# A Helical Minibinder on a CGNR Zinc Finger Protein

The target is a CGNR zinc finger domain-containing protein from Cytophagales; the sequence shown may be one domain of a longer protein.

Target sequence: MLNPGDYKGNYKLIGGLICFDFTNTVSWRETEHPHEWFDSFDNFTKWTEITDILEKEQAKELLKTLQGSREEGERHLNKMIETREFLFNLFNHLVQEGSVRPDDLQRLGVLGQSAYNHQMLAPSGSSYQWTWRNDISPLDKIHYAVIGAALEVITRHDLSRIKKCPSCQWLYMDVSKNKSRRWCTMEDCGNRHKVNAFNQNKKRQSKKAK

The binder is a minibinder of 75 residues, mostly helical.

Starting design: MTLEEFLEEIEENADDREYVERLIEEKFSGGDFFDITIRYFAKRYLRRYFEDGDLDIEDLVDAIRLYYRYYLRRR

Co-folded model of the target and the binder:
């Protein structure tokens, strides 16, 4: 079984939504050897770039900011990690027990109020919409975009489509027609049960269909 | 542009990645959390279509439509 960290040093974004791709930055959570992907400012800012939430130049500037004061940078990263673990525990309980704990629901509501405090109403064509306040920092933008996605899931989605992969324990949105998907889209999680051969490496890039 | 008009435009221009990506950015250009979230979702499926080759264009269009119709109560 491949360690998700061995995917050539690249994040695997298989959650469908940014809140799940955020919680999926720890591999093997339910094992003796979990792997933390946010183990440096470099690896954190790489995630912000590969998810497209920040442009490449913005991610470089964020990295410089975090490195410019290590103590402050670590404080910011720890806040992101605390939020990630909160969201993972909320969704993991939902998947396992069919409901969200009342305390987690209340805390998500408070975080949602904070997320809207970082937005403002602005014109949009002939209508109006929320937008980020002009003074929002890149870190707050990332933090509250993730919270906003979690709010959309909790308030608007069919919660039975939130799944945890039995192989890698990552969270994902099941978009299959009958809600029948049991593994995430990672090759090793689904295909190993069906093929069990050399398929993973040579099949990844040989898509070209005939 | 309505959802179906947007989806038709994607299908009609399925070979032009830059244009389809711009269509998604413009359709979901807002800063509200619905737009932020569905824009991310749509771009993940766009990458599967253009980069991985494991989806056809109907799969991309259907995923966006499903997000609207089955996952959310309003558009």
């Amino acid at each position: 079984m491949l360690n998700p960290g061995d995917y050539k040093g690249n994040y695997k974004l298989i959650g469908g939504l940014i809140c799940f791709d955020f919680t999926n930055t720890v591999s093997w959570r339910e094992t003796e050897h979990p792997h933390e992907w946010f183990d440096s400012f470099d690896n954190f800012t790489k995630w912000t770039e590969i998810t497209d939430i920040l442009e490449k130049e913005q991610a470089k500037e964020l990295l410089k900011t975090l490195q410019g004061s290590r103590e402050e940078g670590e404080r910011h990263l720890n806040k992101m990690i605390e939020t990630r673990e909160f969201l993972f525990n909320l969704f993991n309980h939902l998947v396992q027990e069919g409901s969200v704990r009342p305390d987690d629901l209340q805390r998500l509501g408070v975080l949602g109020q904070s997320a809207y405090n970082h937005q403002m109403l602005a014109p949009s064509g002939s209508s109006y919409q929320w937008t980020w306040r002009n003074d929002i920092s890149p870190l707050d933008k990332i933090h509250y975009a993730v919270i906003g996605a979690a709010l959309e899931v909790i308030t608007r989605h069919d919660l039975s489509r939130i799944k945890k992969c039995p192989s890698c324990q990552w969270l994902y949105m099941d978009v299959s027609k009958n809600k029948s998907r049991r593994w995430c889209t990672m090759e090793d999680c689904g295909n190993r049960h069906k093929v069990n051969a050399f398929n993973q490496n040579k099949k990844r890039q040989s898509k070209k269909a005939k | 542009m309505t959802l179906e008009e947007f989806l038709e435009e994607i299908e009609e221009n399925a070979d032009d990645r830059e244009y389809v990506e711009r269509l998604i950015e413009e359709k979901f250009s807002g800063g509200d959390f619905f737009d932020i979230t569905i824009r991310y979702f749509a771009k993940r499926y766009l990458r599967r279509y253009f980069e991985d080759g494991d989806l056809d264009i109907e799969d991309l269009v259907d995923a966006i439509r499903l997000y609207y119709r089955y996952y959310l109560r309003r558009r």

Nothing here was measured in a laboratory: the structures and the effects of every change are computed.

The starting design sits on the target mainly through its third helix, with help from the loop before it and from the fourth helix. In the loop, Gly31 and Asp32 of the binder pair backbone to backbone with Trp130, on a target strand. At the start of helix 3, Phe33 lies among target residues Ala115, Tyr116, Gln119, Trp132, Gly148 and Glu152. One turn on, Thr37 rests against Ala149 and Glu152. Mid-helix, Tyr40 fills a pocket formed by Gly16, Leu17, Ile18, Asp21 and Thr51, and also hydrogen-bonds to Asp21. Further along, Phe41 and Tyr45 lean on Val175, and Lys43 forms a salt bridge with Asp52. From helix 4, Leu66 touches Val175 and Tyr67 reaches Leu17 and His157. This design is the first reference.

## 1. Tyr40→Ile

The first round replaces the binder's central aromatic residue, Tyr40, with isoleucine. Computed binding goes down by a large margin, and the reference stays. In the reference, Tyr40 combines broad contact across the Leu17 and Ile18 pocket with a hydrogen bond to Asp21. The model gives no dependable placement for Ile40, so its new contacts can't be read. A likely reason for the loss is that isoleucine is greasy enough for the pocket but has neither an aromatic ring nor a hydroxyl for Asp21.

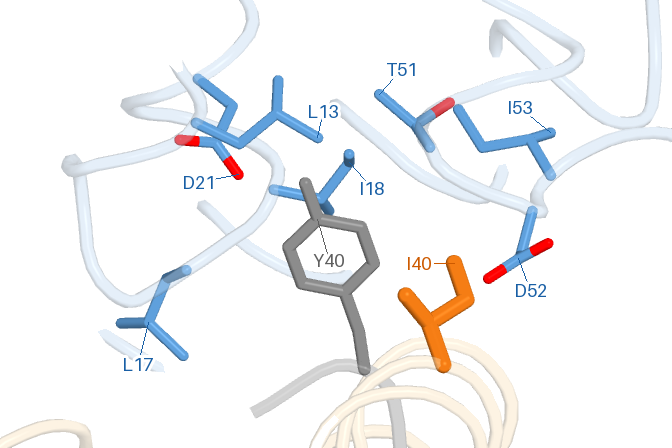
Tyr40→Ile in close-up, with the old side chain in gray, the new one in orange and target residues including Leu17, Ile18, Asp21 and Thr51 in blue. The close-ups each come from a single predicted structure, whose polar contacts are dashed; a bond that most other predictions lack is treated as absent in the text.

## 2. Thr37→Met and Tyr40→His

This round makes two changes on helix 3, Thr37→Met and Tyr40→His. The pair is strongly disfavored by the calculation, so the starting design remains the reference. Thr37 had been resting on Ala149 and Glu152 of the target, and Tyr40 had been filling its pocket and bonding to Asp21. Neither new side chain is placed reliably. Histidine is a smaller, more polar ring than tyrosine, which may suit the pocket less well, but the two changes came together and the loss can't be divided between them.

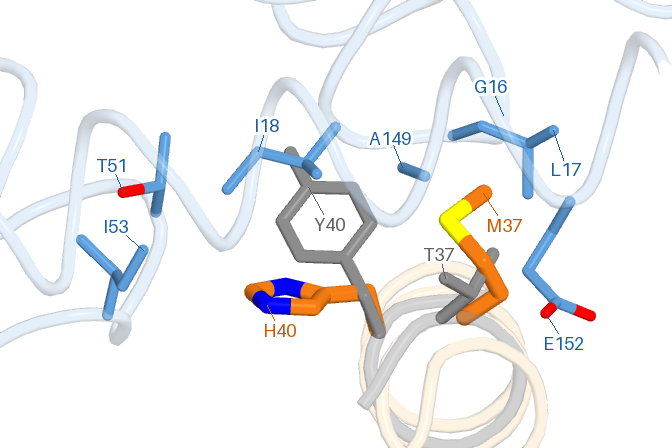
Tyr40→His and Thr37→Met, laid onto the earlier design's pose, near Leu17, Ile18, Ala149 and Glu152 of the target.

## 3. Phe34→Tyr

Here Phe34, also on helix 3, becomes tyrosine, a change that adds only a hydroxyl group. The variant is predicted to bind much worse, and the reference is unchanged. Phe34 makes only marginal contact with the target, at Glu152, and the model finds no trustworthy position for Tyr34. The contacts therefore don't explain so large an effect. The added polar group may be unwelcome where phenylalanine sits, but that remains a guess.

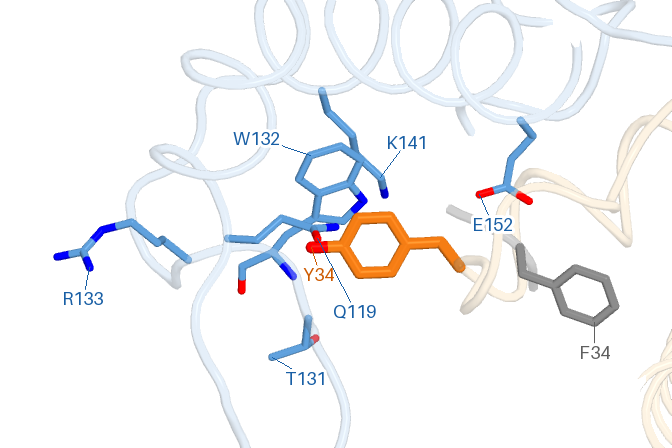
Phe34→Tyr, laid onto the earlier design's pose, with Gln119, Trp132 and Glu152 among the target residues drawn.

## 4. Tyr40→Asn and Leu72→Glu

Two changes are made at once: Tyr40→Asn on helix 3 and Leu72→Glu on helix 4. The variant scores far below the reference, which is kept. This time the replacement at position 40 can be seen: Asn40 hydrogen-bonds to the backbone of the target's Thr51, but the wide contact with the pocket and the bond to Asp21 are gone. One new polar contact probably can't make up for a lost aromatic surface. Position 72 has no steady contact with the target before or after, and its share in the result is unknown.

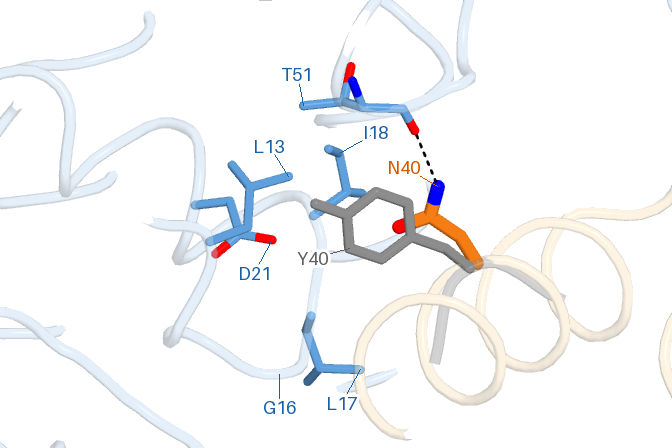
Tyr40→Asn beside the target's Gly16, Leu17, Ile18, Asp21 and Thr51.

## 5. Tyr40→Phe

Now Tyr40 becomes phenylalanine, which keeps the aromatic ring and removes only the hydroxyl. Computed binding again drops steeply, and the starting design is still the reference. The placement of Phe40 is uncertain, so it can't be said how much of the old packing survives. What is certain is that phenylalanine can't form the side-chain hydrogen bond to Asp21. Since nothing else is altered, the result suggests that the hydroxyl matters as well as the ring.

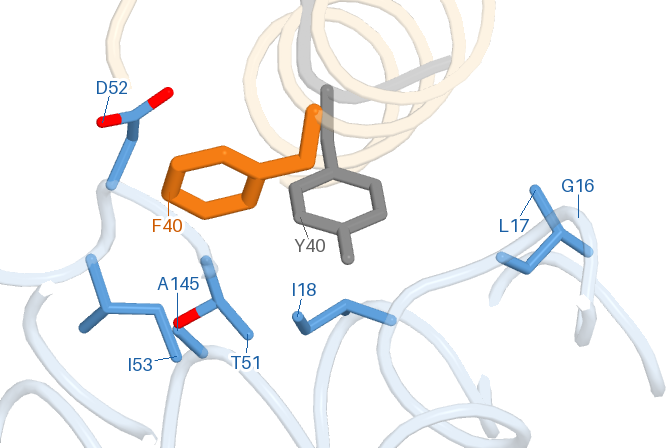
Tyr40→Phe, with Leu17, Ile18 and Thr51 among the target residues drawn.

## 6. Thr37→Glu

In this round Thr37, which lies against Ala149 and Glu152 on a target helix, is changed to glutamate. The calculation disfavors it heavily, and the reference does not move. The model offers no firm position for Glu37. The chemistry gives a plausible reason: threonine is small and uncharged, whereas glutamate brings a negative charge to a spot where the target already presents one, on Glu152.

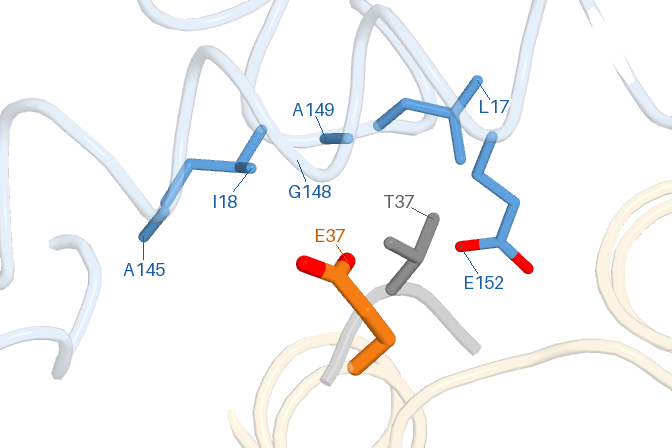
Thr37→Glu, shown with Ala149 and Glu152 among the target's residues.

## 7. Phe34→Arg

Position 34 is changed again, this time from phenylalanine to arginine. The variant is predicted to bind far worse than the reference, which is retained. Yet Arg34 gains what looks like a good contact, a salt bridge with the target's Glu152. At the same time the whole binder shifts on the target, and Arg74 loses its contact with Arg156. The new charge pair evidently does not pay for the change. Perhaps Phe34 serves mainly to hold the binder in shape, which would fit the loss with tyrosine too, though the target contacts can't confirm it.

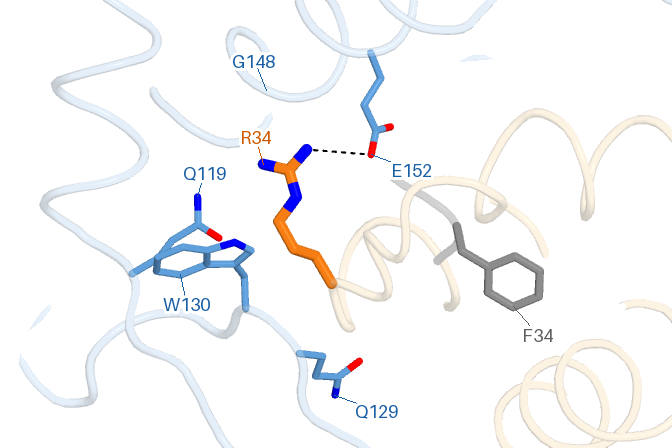
Phe34→Arg, with the old binder laid onto the new pose, near Gln119, Trp130 and Glu152 of the target.

## 8. Asp32→Leu and Phe41→His

Two changes come together: Asp32→Leu in the loop before helix 3, and Phe41→His within that helix. Computed binding falls sharply, leaving the reference as it was. Asp32 had paired with Trp130 through its backbone and touched that residue as well, while Phe41 had covered Leu17 and Val175. Neither replacement has a reliable placement. Histidine is more polar than phenylalanine and so a poorer match for two greasy target residues, but the leucine may be equally to blame.

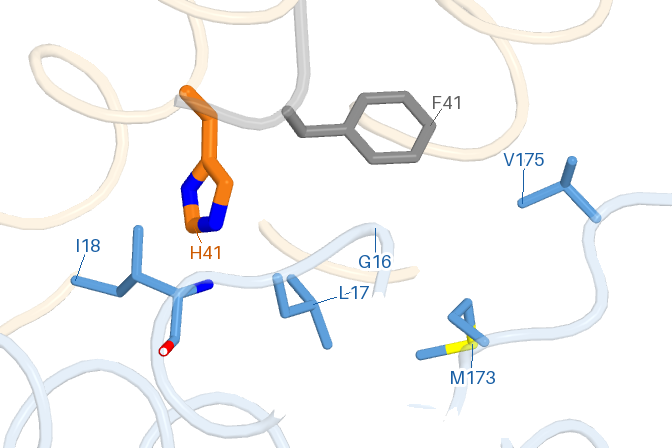
Phe41→His, near Leu17, Ile18, Met173 and Val175 of the target.

## 9. Tyr71→Ser

This round turns to helix 4, where Tyr71 becomes serine. The variant scores above the reference and replaces it. Tyr71 had only grazed Arg156, whereas Ser71 hydrogen-bonds to the target's His157. The start of helix 3 also resettles: Gly31's backbone bond moves from Gln119 to Tyr144, and Phe33 gives up Gln119 and Trp132 for Tyr144 and Leu151. A small polar side chain may simply suit this edge better than a bulky ring that is hardly used.

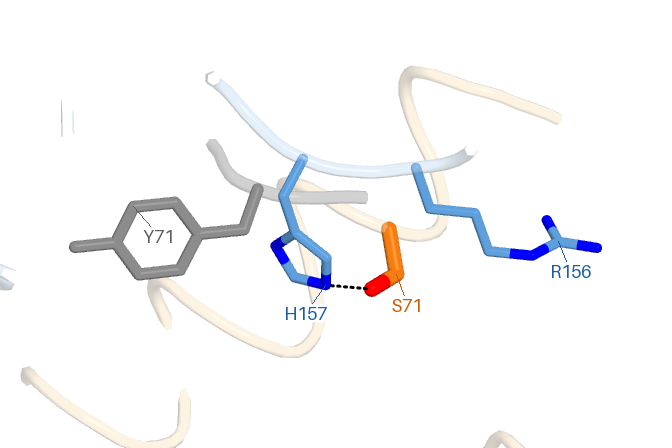
Tyr71→Ser, with the old binder laid onto the new pose, beside the target's Arg156 and His157.

## 10. Thr37→Gln

With Ser71 in place, Thr37 is changed to glutamine, which is longer but still uncharged. The change is predicted to bind worse than the new reference, so it is not carried forward. Gln37 still touches Ala149 but loses Glu152. Meanwhile Gly31 and Phe33 return to their earlier partners, Gln119 and Trp132, and leave Tyr144 and Leu151. The extra length is probably a poor fit beside this helix, even without a charge.

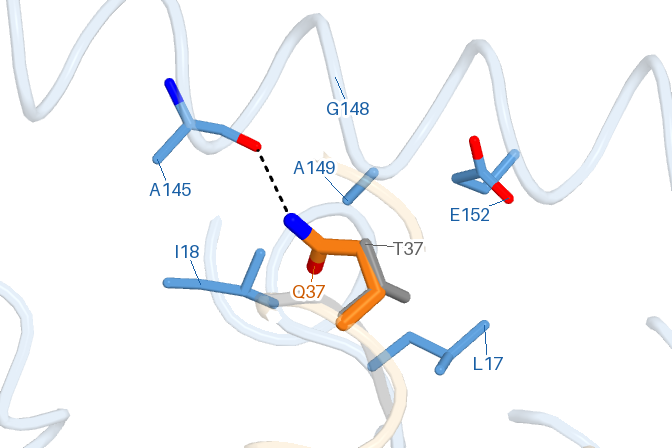
Thr37→Gln, with Ala149 and Glu152 among the target residues drawn.

## 11. Asp32→Ser and Tyr67→Val

Asp32 in the loop becomes serine, and Tyr67 on helix 4 becomes valine. Together they are favored by the calculation, and the design carrying both, along with Ser71, is now the reference. Ser32 lies against Trp130, although the backbone pairing that Asp32 made there is no longer seen. Val67 barely reaches His157 and Met173, where Tyr67 had rested on both and on Leu17. Gly31 and Phe33 swing back to Gln119 and Trp132. An uncharged residue may sit more easily against the tryptophan, but which change brings the gain can't be told.

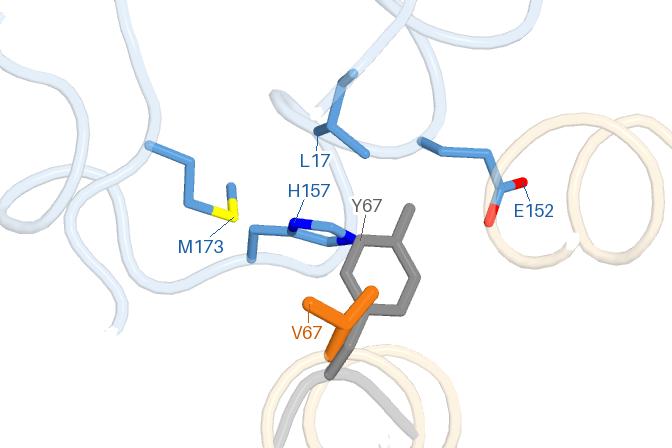
Tyr67→Val, near Leu17, Glu152, His157 and Met173 of the target.

## 12. Gly30→Val

Next, Gly30 in the same loop becomes valine. Computed binding goes down, and the reference holds. Gly30 only brushes Gln129 and Trp130; Val30 makes fuller contact with Gln129, but its neighbor Gly31 loses the backbone pairing with Trp130. Valine is bulkier and less flexible than glycine, which may keep the loop from lying along the target strand as before.

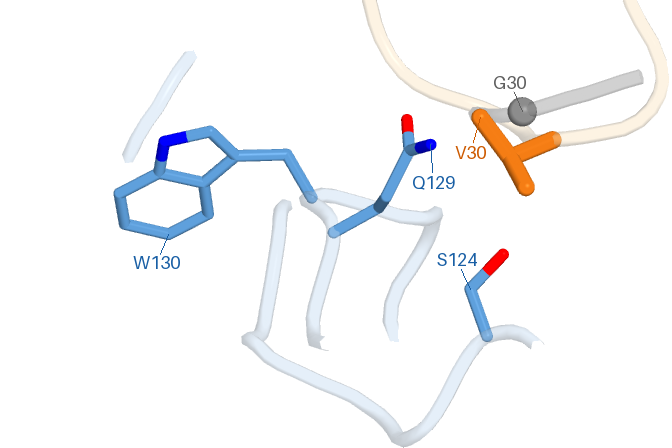
Gly30→Val, beside Ser124, Gln129 and Trp130 of the target.

## 13. Ser32→Met

The recently introduced Ser32 is now changed to methionine. The variant falls far below the reference and is dropped. On contacts alone this is surprising: Ser32 touches only Trp130, while Met32 spreads over Gln119, Trp130, Thr131 and Trp132. On helix 4, however, Tyr70 loses its hydrogen bond to the target's Arg161. More greasy contact in the loop does not translate into better predicted binding, and the contacts don't fully show why.

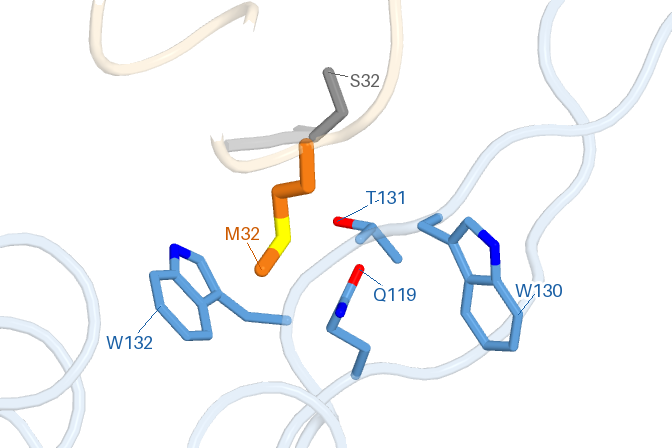
Ser32→Met, against Gln119, Trp130, Thr131 and Trp132 of the target.

## 14. Ser29→Tyr

Ser29, a loop residue with no steady contact to the target, becomes tyrosine. It is predicted to bind worse, and the reference stays. Tyr29 gains a hydrogen bond to Ser124, but the bond between Tyr70 and Arg161 again disappears. One polar contact seems to be exchanged for another, with the large new ring adding no evident benefit.

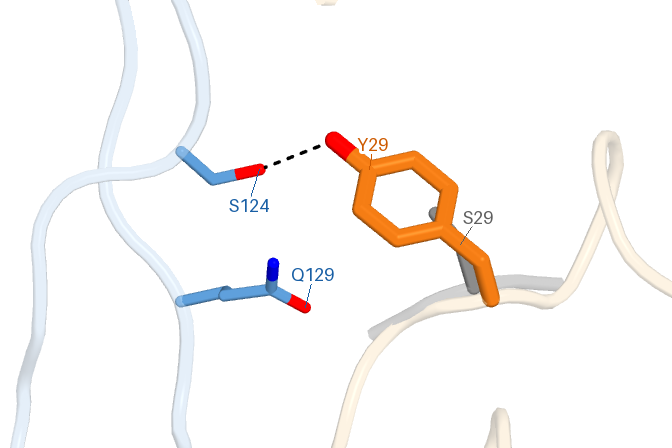
Ser29→Tyr, near Ser124 and Gln129 of the target.

## 15. Tyr40→Phe and Leu66→Glu

Tyr40→Phe is combined with Leu66→Glu on helix 4. The pair is strongly disfavored by the calculation, and the reference is kept. Phe40 can be seen clearly here: it touches the same five pocket residues as Tyr40 but lacks the bond to Asp21. Glu66 forms a salt bridge with Arg161, yet it gives up Val175 and brings its negative charge near Asp158. The Tyr70 bond to Arg161 is also lost, despite new contacts from Phe33 to Glu152 and Arg74 to Arg156. The missing hydroxyl fits the earlier phenylalanine result, though Glu66 may share the blame.

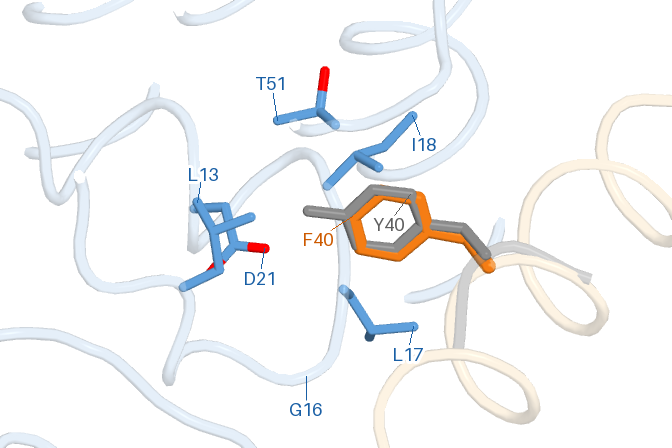
Tyr40→Phe in the pocket of Gly16, Leu17, Ile18, Asp21 and Thr51.

## The best design

The overall best is the design from round 11, which differs from the start by Asp32→Ser, Tyr67→Val and Tyr71→Ser. It is predicted to bind far better than the starting design.

Final design: MTLEEFLEEIEENADDREYVERLIEEKFSGGSFFDITIRYFAKRYLRRYFEDGDLDIEDLVDAIRLVYRYSLRRR

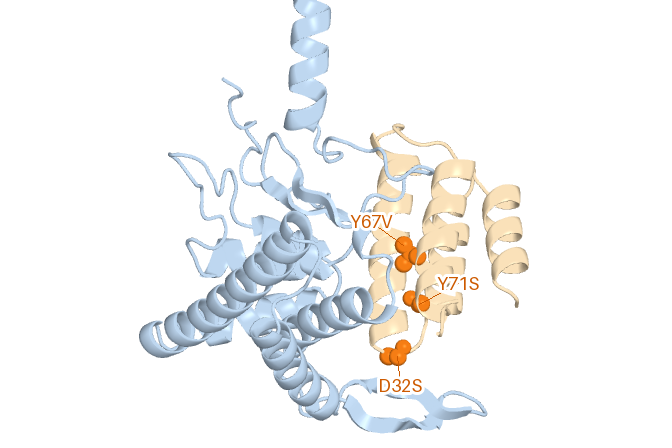
The whole final complex, with the target in pale blue, the binder in pale orange and the side chains that differ from the start as orange spheres.

## What this target wants from a binder

The predictions favor a helix centered on tyrosine at position 40. Its ring fills the pocket around Leu17 and Ile18, and its hydroxyl serves Asp21; isoleucine, histidine, asparagine and phenylalanine all fare far worse, though only isoleucine and phenylalanine were tried alone. Position 37, against Ala149 and Glu152, favors small, uncharged threonine over longer glutamine and, more strongly, over glutamate. Phenylalanine is best kept at 34, even though it hardly meets the target.

In the loop, glycine at 30 and small residues at 29 and 32 are favored, leaving Gly31 to pair with Trp130. Bulk here costs predicted binding even when it adds contacts. On helix 4, serine suits position 71. Valine at 67 is acceptable alongside Ser32, its own effect unproven. Greasy residues at 41 and 66 match Val175, but the evidence against histidine and glutamate there comes only from paired changes. Above all, a new hydrogen bond or salt bridge is no guarantee of a better score if it costs the fit around it.